Antibody Fv variants against a Streptomyces RICIN domain-containing protein

The starting design was an antibody Fv that sat across strands and loops of its target, a RICIN domain-containing protein from Streptomyces.

Target sequence: MSARSAVRRTTRCLCAVTLGAAATLAAAPQAAAASDAVSPGRYRIVTYSDLCWDSGGAQLTQETCAEENADQVFELMPSYDRVEQRVRTADGECLEVDGFYVHDAIRGQGCDWDSHDQLFRFVSLGNGKYQIKPDAHAGKCADVEYPAAQTDVTSSPCRNSDLAENQQFKLVRMN

Starting design: VH: QVQLVQSGAEVKKPGASVKVSCKAFGYTFTDYTIHWVRQAPGQGLEWVGWINKNLGRTNYAQKFQGRVTMTRDTSISTAYMELSRLRSDDTAVYYCARVKVFHKEKTIWGQGTMVTVSS VL: DIQMTQSPSSVSASVGDRVTIACRASESINSNLNWYQQRPGKAPQLLIYAATSLKSGVPSRFSGSGSGTDFTLTINSLQPEDFATYYCQQDFMNPYTFGGGTKLEIK

Folding the sequences together gives this model.
């Protein structure tokens, strides 16, 4: 196998052809997304800065992770079709995008089980990380623009996933 | 010591209003949502609603919608519940509680306020 | 609204006995179920949250089990201070409804 050919920076004509058939880009994303559905339950959501989503303020932010901080625990609750999830906070509210602008805050609101504004898709990237996409806001992704604590988690235009680590999150299951 | 201290017992006539206070001690008042729960004599517990820690947003059980108003004064760490157009079946002990749904210290309750509605 | 049905409504038992109290939700609430103890004239006190987790300071003779719609509170080796009324409560969806209560009386 001259995987060297591709992966080891070498070798395979096969790698070149595979790249040339760059249609190949489509194959990898498809496979990963289908197999990594997020189970309902309680999670911490970890950002690219190794900080945690935190619902303690007026809007969703990233903060220094603290094991005993209940505001850093979120319950993922699937919709009836199991594709989207509501995200419940420790105050019993559901996360919701606050507006229809280019960049919007995400806030806790009273849960509305008939509202699509409180549904988020968790899209697996195949490496233990997820994009988190508000269902009612096409082309938007959860986004943490800066690595510092207290940076807002916003609804912002989705970017190329390979380069947009600030829109990629790890889910750490709680028991 | 963390505690919630409620205002004293009230006796009201049908049609009047009552406003119960709930003062917080020993913790950062604005970090927690305050819930209100009532218990009629000899009966079970009934959830009335909450006032959120952020912006003071409220959520009321449908049964009380239009008759209950929950407010707070963060400068004195105090929450209030006002119930209007009182009826005899509003006679109950009214409790406030500090709540964080996922926390192992989930709730701290006030001592309760007896509200009696009689002609 | 999610209805919470407790059974039995009362139980007589002796110190040292094991008691089991059931709570059923009208629809799935996952593990969002709390158990409260209420002594006469006092505010309710949380015993168990998230169906199975003991609140800090609660004796290990109390345990909770279940998920979805069917839940159980078990008290092993009853003590004199355990004679009280017990309520389940769901905190999954507003309004956060309570069960009707189970009065535990000394035999």
């Amino acid at each position: 196998m001259s995987a060297r050919s591709a992966v080891r920076r070498t070798t395979r004509c096969l790698c070149a052809v595979t790249l040339g058939a760059a249609a190949t880009l489509a194959a990898a994303p498809q496979a990963a997304a289908a197999s990594d559905a997020v189970s309902p339950g309680r999670y911490r959501i970890v950002t690219y800065s190794d900080l945690c989503w935190d619902s303690g303020g007026a809007q969703l932010t990233q903060e220094t992770c603290a094991e005993e901080n209940a505001d850093q625990v979120f319950e993922l609750m699937p919709s009836y079709d199991r594709v989207e999830q509501r995200v419940r906070t420790a105050d019993g509210e559901c996360l919701e995008v606050d507006g229809f602008y280019v960049h919007d805050a995400i806030r806790g609101q009273g849960c509305d089980w008939d509202s699509h504004d409180q549904l988020f898709r968790f899209v697996s990237l195949g490496n233990g990380k997820y994009q988190i996409k508000p269902d009612a806001h096409a082309g938007k992704c959860a986004d943490v623009e800066y690595p510092a604590a207290q940076t807002d988690v916003t609804s912002s235009p989705c970017r190329n996933s390979d380069l947009a680590e600030n829109q990629q999150f790890k889910l750490v299951r709680m028991n | 010591q963390v505690q919630l201290v409620q205002s004293g017992a009230e006796v009201k006539k049908p049609g009047a209003s009552v406003k119960v206070s709930c003062k917080a001690f020993g913790y950062t008042f604005t970090d927690y949502t305050i819930h209100w729960v009532r218990q009629a004599p000899g009966q079970g517990l009934e959830w009335v609603g909450w006032i959120n820690k952020n912006l003071g947003r409220t959520n009321y059980a449908q049964k009380f919608q239009g008759r209950v108003t929950m407010t707070r004064d963060t400068s004195i760490s105090t929450a209030y519940m006002e119930l209007s157009r009182l009826r005899s079946d509003d006679t109950a002990v009214y409790y406030c509680a500090r709540v964080k749904v996922f926390h192992k210290e989930k709730t701290i309750w006030g001592q309760g306020t007896m509200v009696t509605v009689s002609s | 609204d999610i209805q919470m049905t407790q059974s039995p409504s009362s139980v007589s038992a002796s110190v040292g006995d094991r008691v089991t109290i059931a709570c059923r939700a009208s629809e799935s609430i996952n593990s969002n179920l709390n158990w409260y103890q209420q002594r006469p004239g006092k505010a309710p006190q949380l015993l168990i949250y998230a169906a199975t987790s003991l609140k800090s300071g609660v004796p290990s003779r109390f345990s909770g089990s279940g998920s979805g719609t069917d839940f159980t509170l078990t008290i092993n080796s009853l003590q004199p201070e355990d004679f009280a009324t017990y309520y389940c409560q769901q905190d999954f969806m507003n309004p956060y409804t309570f069960g009707g209560g189970t009065k535990l009386e000394i035999k």

All structures and outcomes here are computed predictions, unverified by experiment. H: and L: mark the binder's heavy and light chains, each numbered sequentially, and target residues have no prefix.

In CDR-H3, H:F102 lay against R42, V73 to E75 and R88 to A90. CDR-H2 faced an acidic stretch, where H:K53 paired with D91 and H:N52 hydrogen-bonded to E93. L:N32 hydrogen-bonded to R42, E75 and R88, while L:F92 and L:M93 rested on W113. Each trial was built on and compared with the best design so far, called the parent sequence.

1. Following H:V101L and H:F102M in CDR-H3, predicted affinity was maintained. Leucine kept the backbone hydrogen bond with A90 and added packing against R88 and A90. Methionine covered much of the ring's patch but gave up R88 and T89. These hydrophobic substitutions seemed tolerated as a pair, and the parent sequence stayed as it was.

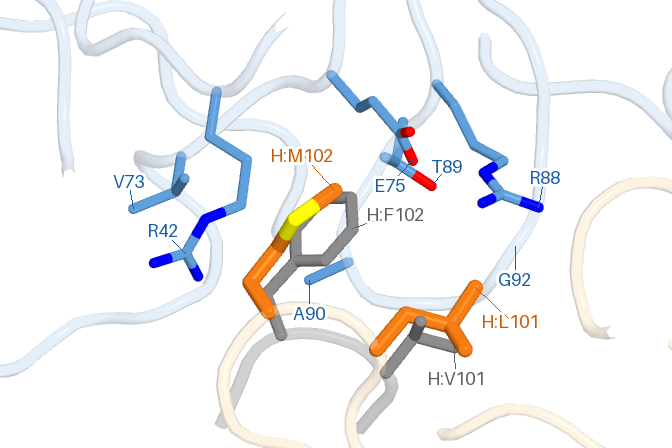
H:V101L and H:F102M near R42, E75, R88 and A90, with old side chains gray, new ones orange and target residues blue. Each close-up shows one of several predicted models, with close polar atoms joined by dashes; a bond that most other predictions lack is treated as absent in the text.

2. H:F102Y in CDR-H3 with L:N30D in CDR-L1 was predicted to weaken binding greatly. The first substitution added a hydroxyl to a closely surrounded ring, and the second put an acid where asparagine had grazed E75. No reliable pose emerged, and this trial alone could not separate their effects.

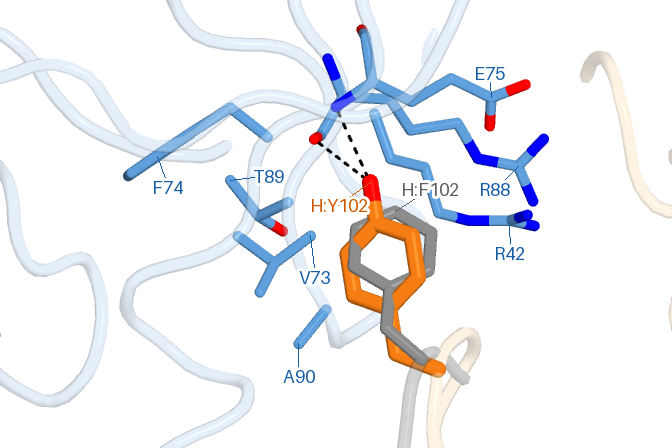
H:F102Y with R42, V73, F74, E75 and A90.

3. With H:K53N in CDR-H2 and H:V99R in CDR-H3, the modelled complex seemed far more loosely bound. The lysine had formed a salt bridge with D91 and bonded to the S55 backbone, while the valine had no lasting target contact. Lost charge pairing or arginine's bulk might have been responsible, but the pose was too uncertain to tell.

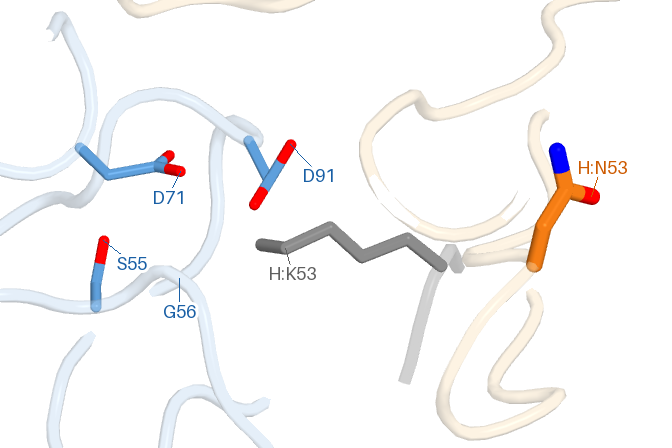
H:K53N laid onto the earlier pose, beside S55, G56, D71 and D91.

4. With L:N30D alone in CDR-L1, the binder was expected to bind better, and this became the parent sequence. The local contacts did not explain it, since a glancing contact became a like-charge approach to E75. Elsewhere, H:F102 gained a backbone hydrogen bond with A90 and L:F92 reached P78. The result pointed to H:F102Y as the damaging substitution in trial 2.

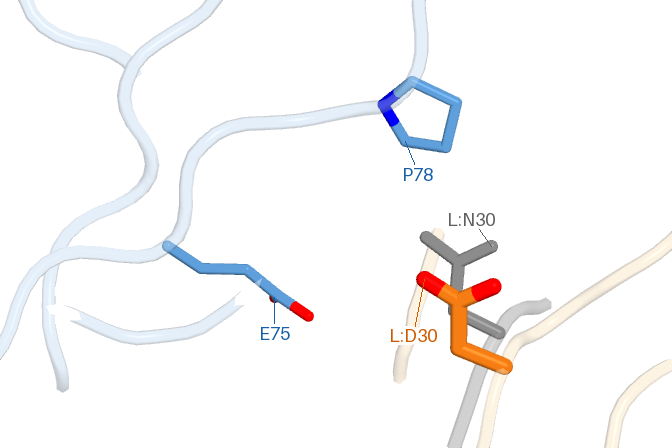
L:N30D beside E75 and P78.

5. Given H:N52R in CDR-H2, predicted binding dropped sharply. Asparagine had hydrogen-bonded to E93, whereas the arginine variant could not be placed reliably. A positive charge looks attractive beside an acid, but this side chain was probably too long for the space.

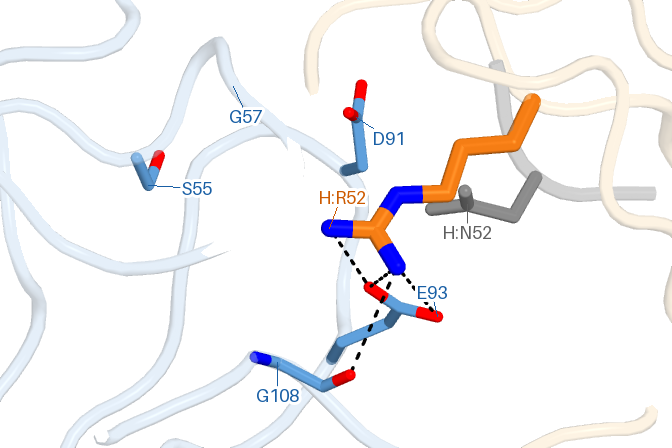
H:N52R with S55, G57, D91 and E93.

6. Following L:Y96F in CDR-L3, computed affinity decreased greatly. Tyrosine had hydrogen-bonded to R88, and phenylalanine only brushed R88 and G92. Because the two differ only by a hydroxyl, that polar contact probably mattered in this pose.

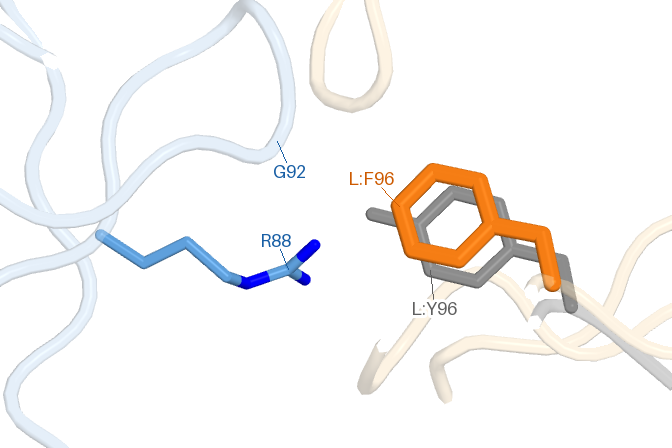
L:Y96F beside R88 and G92.

7. H:V101K in CDR-H3 was predicted to weaken binding severely. The backbone bond with A90 survived, but valine's packing against D91 gave way to a positive charge beside R88. Neighboring H:F102 also lost touch with F74 and R88. Repulsion likely unsettled the loop, given that uncharged leucine had been tolerated in trial 1.

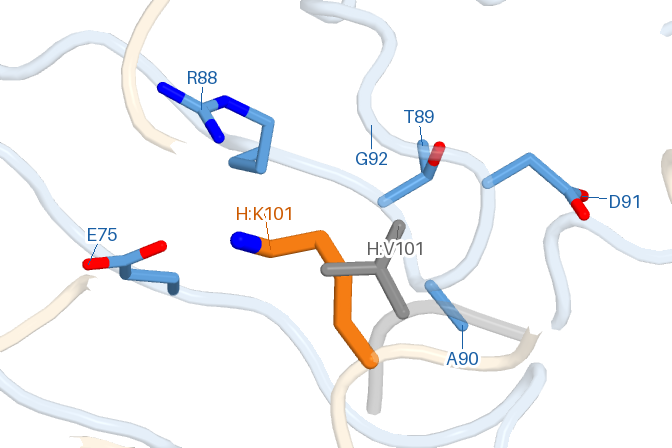
H:V101K with R88, A90 and D91.

8. With H:L55D in CDR-H2 and H:F102T in CDR-H3, the modelled complex seemed much looser and had no dependable pose. Leucine had only skimmed A58, whereas phenylalanine had covered a broad patch. Small, polar threonine probably could not replace that ring, though adding aspartate near an acidic surface may also have hurt.

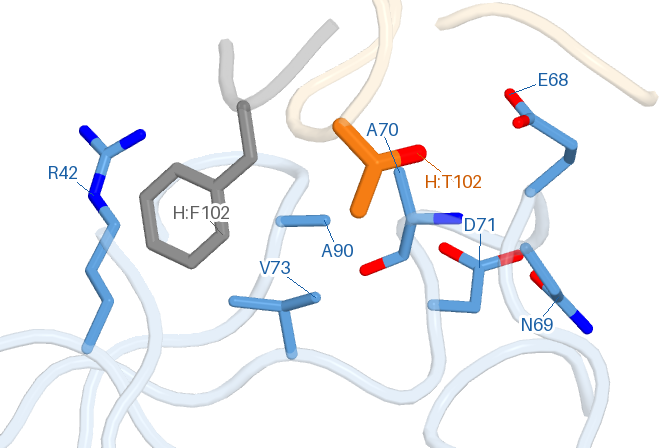
H:F102T laid onto the earlier pose, near R42, A70, V73 and A90.

9. With H:N52G in CDR-H2, the binder was expected to bind worse. Removing the side chain removed its hydrogen bond to E93, and the bonds from H:T33 to D91 and L:Y96 to R88 went too. Together with trial 5, this suggested that a compact side chain suited the position better than a long one or none.

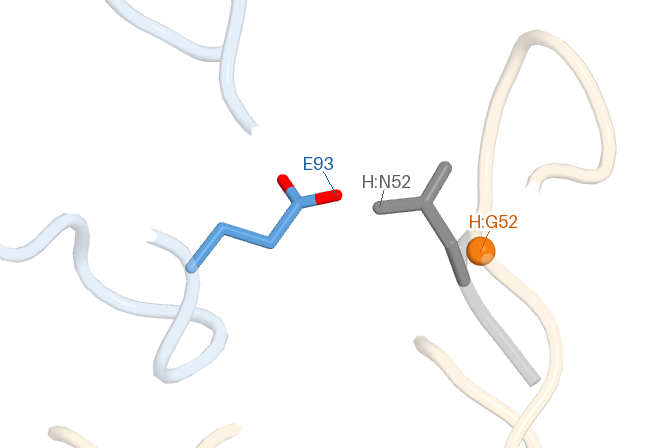
H:N52G beside E93.

10. Given H:N52S in CDR-H2 and L:N32Y in CDR-L1, predicted binding rose, and both entered the parent sequence. Serine rested against D91 instead of bonding to E93. Tyrosine kept a hydrogen bond to E75, gave up those to R42 and R88, and laid its larger surface against E75 and P78. The pose shifted, with H:K53 losing its D91 salt bridge and H:N54 gaining a bond to D71. Neither substitution could be credited alone.

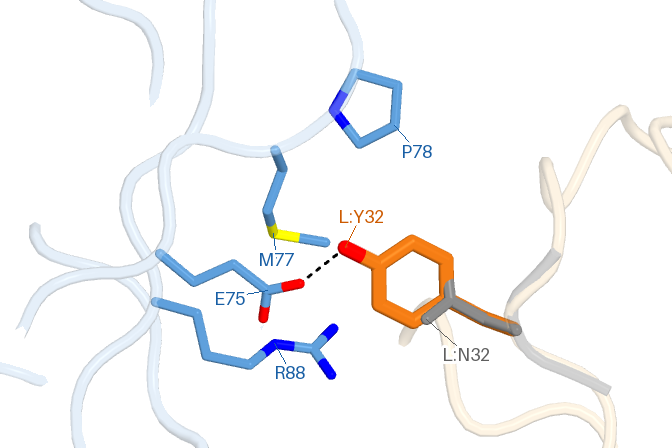
L:N32Y near E75, M77, P78 and R88, with the old binder laid onto the new pose.

11. Following H:R57K in CDR-H2 and L:D91P in CDR-L3, predicted affinity decreased steeply, leaving no trustworthy pose. The arginine had bridged the target's D91 and E93, and the backbone of L:D91 had bonded to R88. Lysine may have spanned the acids less well, or proline may have distorted the light-chain loop.

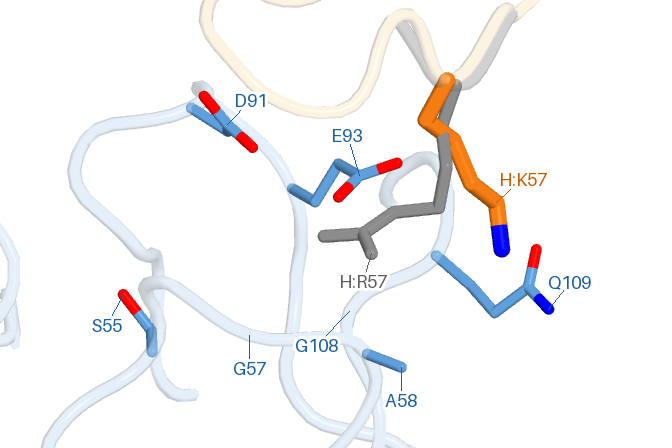
H:R57K laid onto the earlier pose, near D91, E93 and G108.

12. H:V101M in CDR-H3 was predicted to leave binding about unchanged and was not carried forward. Valine had touched A90, D91 and G92, while methionine lay against R88 and G92. Unlike lysine, it approached R88 without a charge, which probably explained the tolerance.

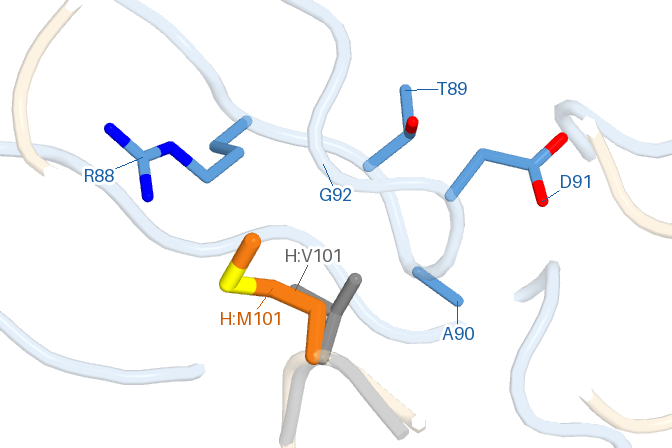
H:V101M with R88, A90, D91 and G92.

13. With H:R57I in CDR-H2, the modelled complex seemed more loosely bound. The salt bridges to D91 and E93 disappeared, and isoleucine made only faint contact with E93 and G108. This single substitution supported a need for reach and positive charge over the acidic patch.

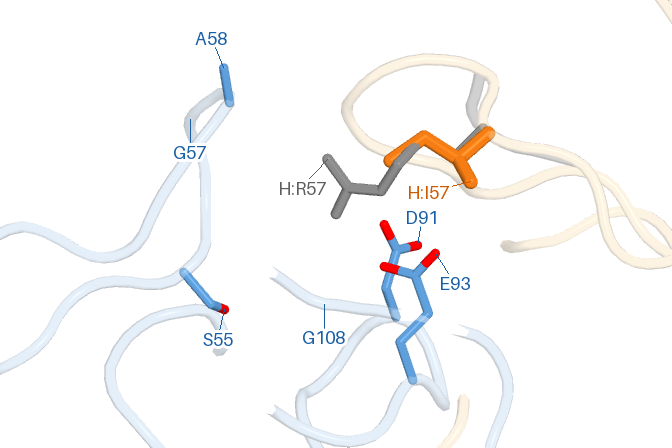
H:R57I with D91, E93 and G108.

14. With H:L55Q in CDR-H2, the binder was expected to bind about equally well, so leucine stayed. Glutamine preserved the packing against G57 and A58 and added a hydrogen bond to the G56 backbone. That bond may simply have replaced one with water, yielding little net gain.

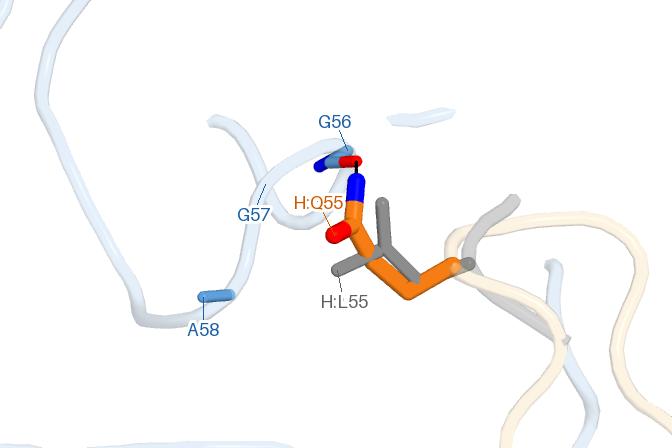
H:L55Q beside G56, G57 and A58.

15. Given H:F102L in CDR-H3 and L:Y32K in CDR-L1, predicted binding dropped a long way. Leucine retained phenylalanine's partners, while lysine traded tyrosine's hydrogen bond and packing at E75 and P78 for a salt bridge to E75. The pose also moved, rearranging the CDR-H2 contacts. Lost aromatic surface was a plausible cause, but either position could have been responsible.

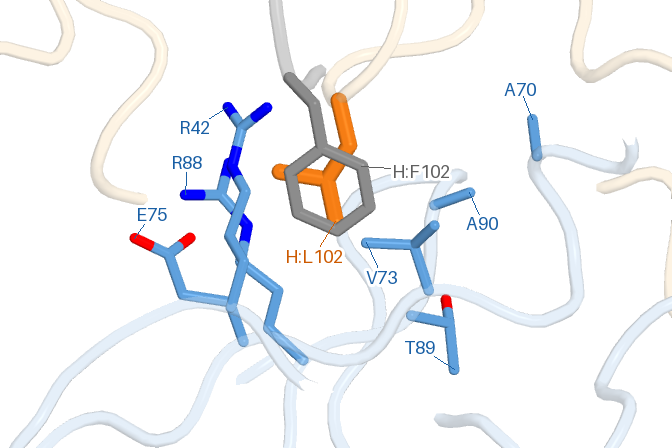
H:F102L with R42, V73, E75, T89 and A90.

16. Following H:N59I in CDR-H2, computed affinity decreased. Asparagine had hydrogen-bonded to the G110 backbone, which isoleucine could only lean against, and H:R57 lost its salt bridge with D91. This stretch of target backbone apparently preferred a polar partner.

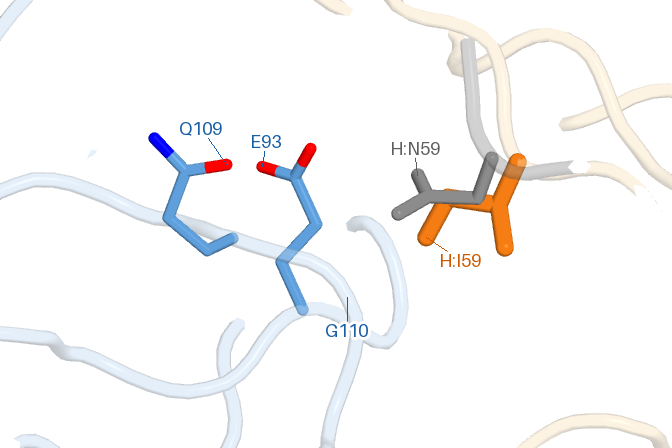
H:N59I with E93, Q109 and G110.

17. H:K53T in CDR-H2 was predicted to leave binding essentially level and was not kept. Lysine had paired with D71 and touched A90 and D91, whereas threonine made no persistent contact. New bonds from H:N54 and H:R57 to the target's backbone may have compensated.

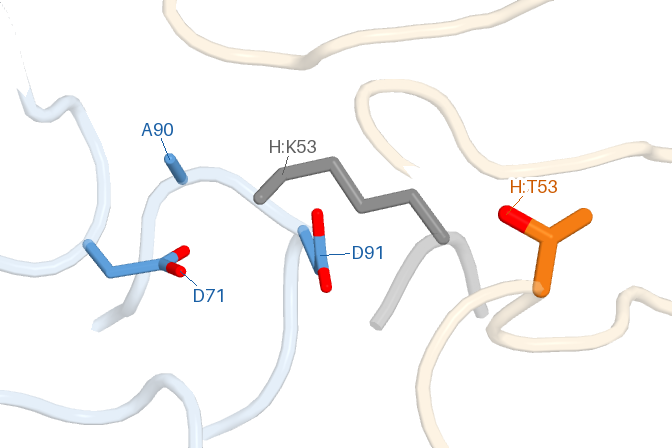
H:K53T with D71, A90 and D91.

The best design overall came from trial 10 and carried L:N30D, H:N52S and L:N32Y. It was predicted to bind far better than the start, with a confidently modelled interface.

Final design: VH: QVQLVQSGAEVKKPGASVKVSCKAFGYTFTDYTIHWVRQAPGQGLEWVGWISKNLGRTNYAQKFQGRVTMTRDTSISTAYMELSRLRSDDTAVYYCARVKVFHKEKTIWGQGTMVTVSS VL: DIQMTQSPSSVSASVGDRVTIACRASESIDSYLNWYQQRPGKAPQLLIYAATSLKSGVPSRFSGSGSGTDFTLTINSLQPEDFATYYCQQDFMNPYTFGGGTKLEIK

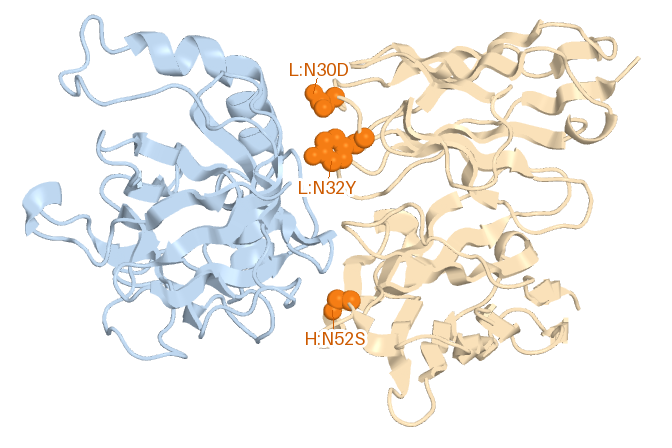
The whole final complex, with the target pale blue, the binder pale orange and side chains that differ from the start as orange spheres.

Against this target, the predictions favored a large hydrophobic side chain at H:102, covering R42, V73, E75, T89 and A90. Phenylalanine served, and methionine was tolerated in a paired substitution. Beside it, H:101 suited an uncharged, hydrophobic residue. Along the acidic and glycine-rich surfaces, the preferences were arginine at H:57 for D91 and E93, a small polar residue at H:52, and a hydrogen-bonding side chain at H:59 for G110.

On the light chain, the favored design had aspartate at L:30 and tyrosine at L:32 against E75 and P78, the latter introduced together with H:S52. It also retained the L:Y96 hydroxyl and the packing of L:F92 and L:M93 around W113, although those last two were never varied. H:55 and H:53 left some room for change, accepting glutamine and threonine respectively.

The predictions argued against positive charge at H:101, tyrosine at H:102, arginine or glycine at H:52, and nonpolar replacements for H:R57, H:N59 or L:Y96.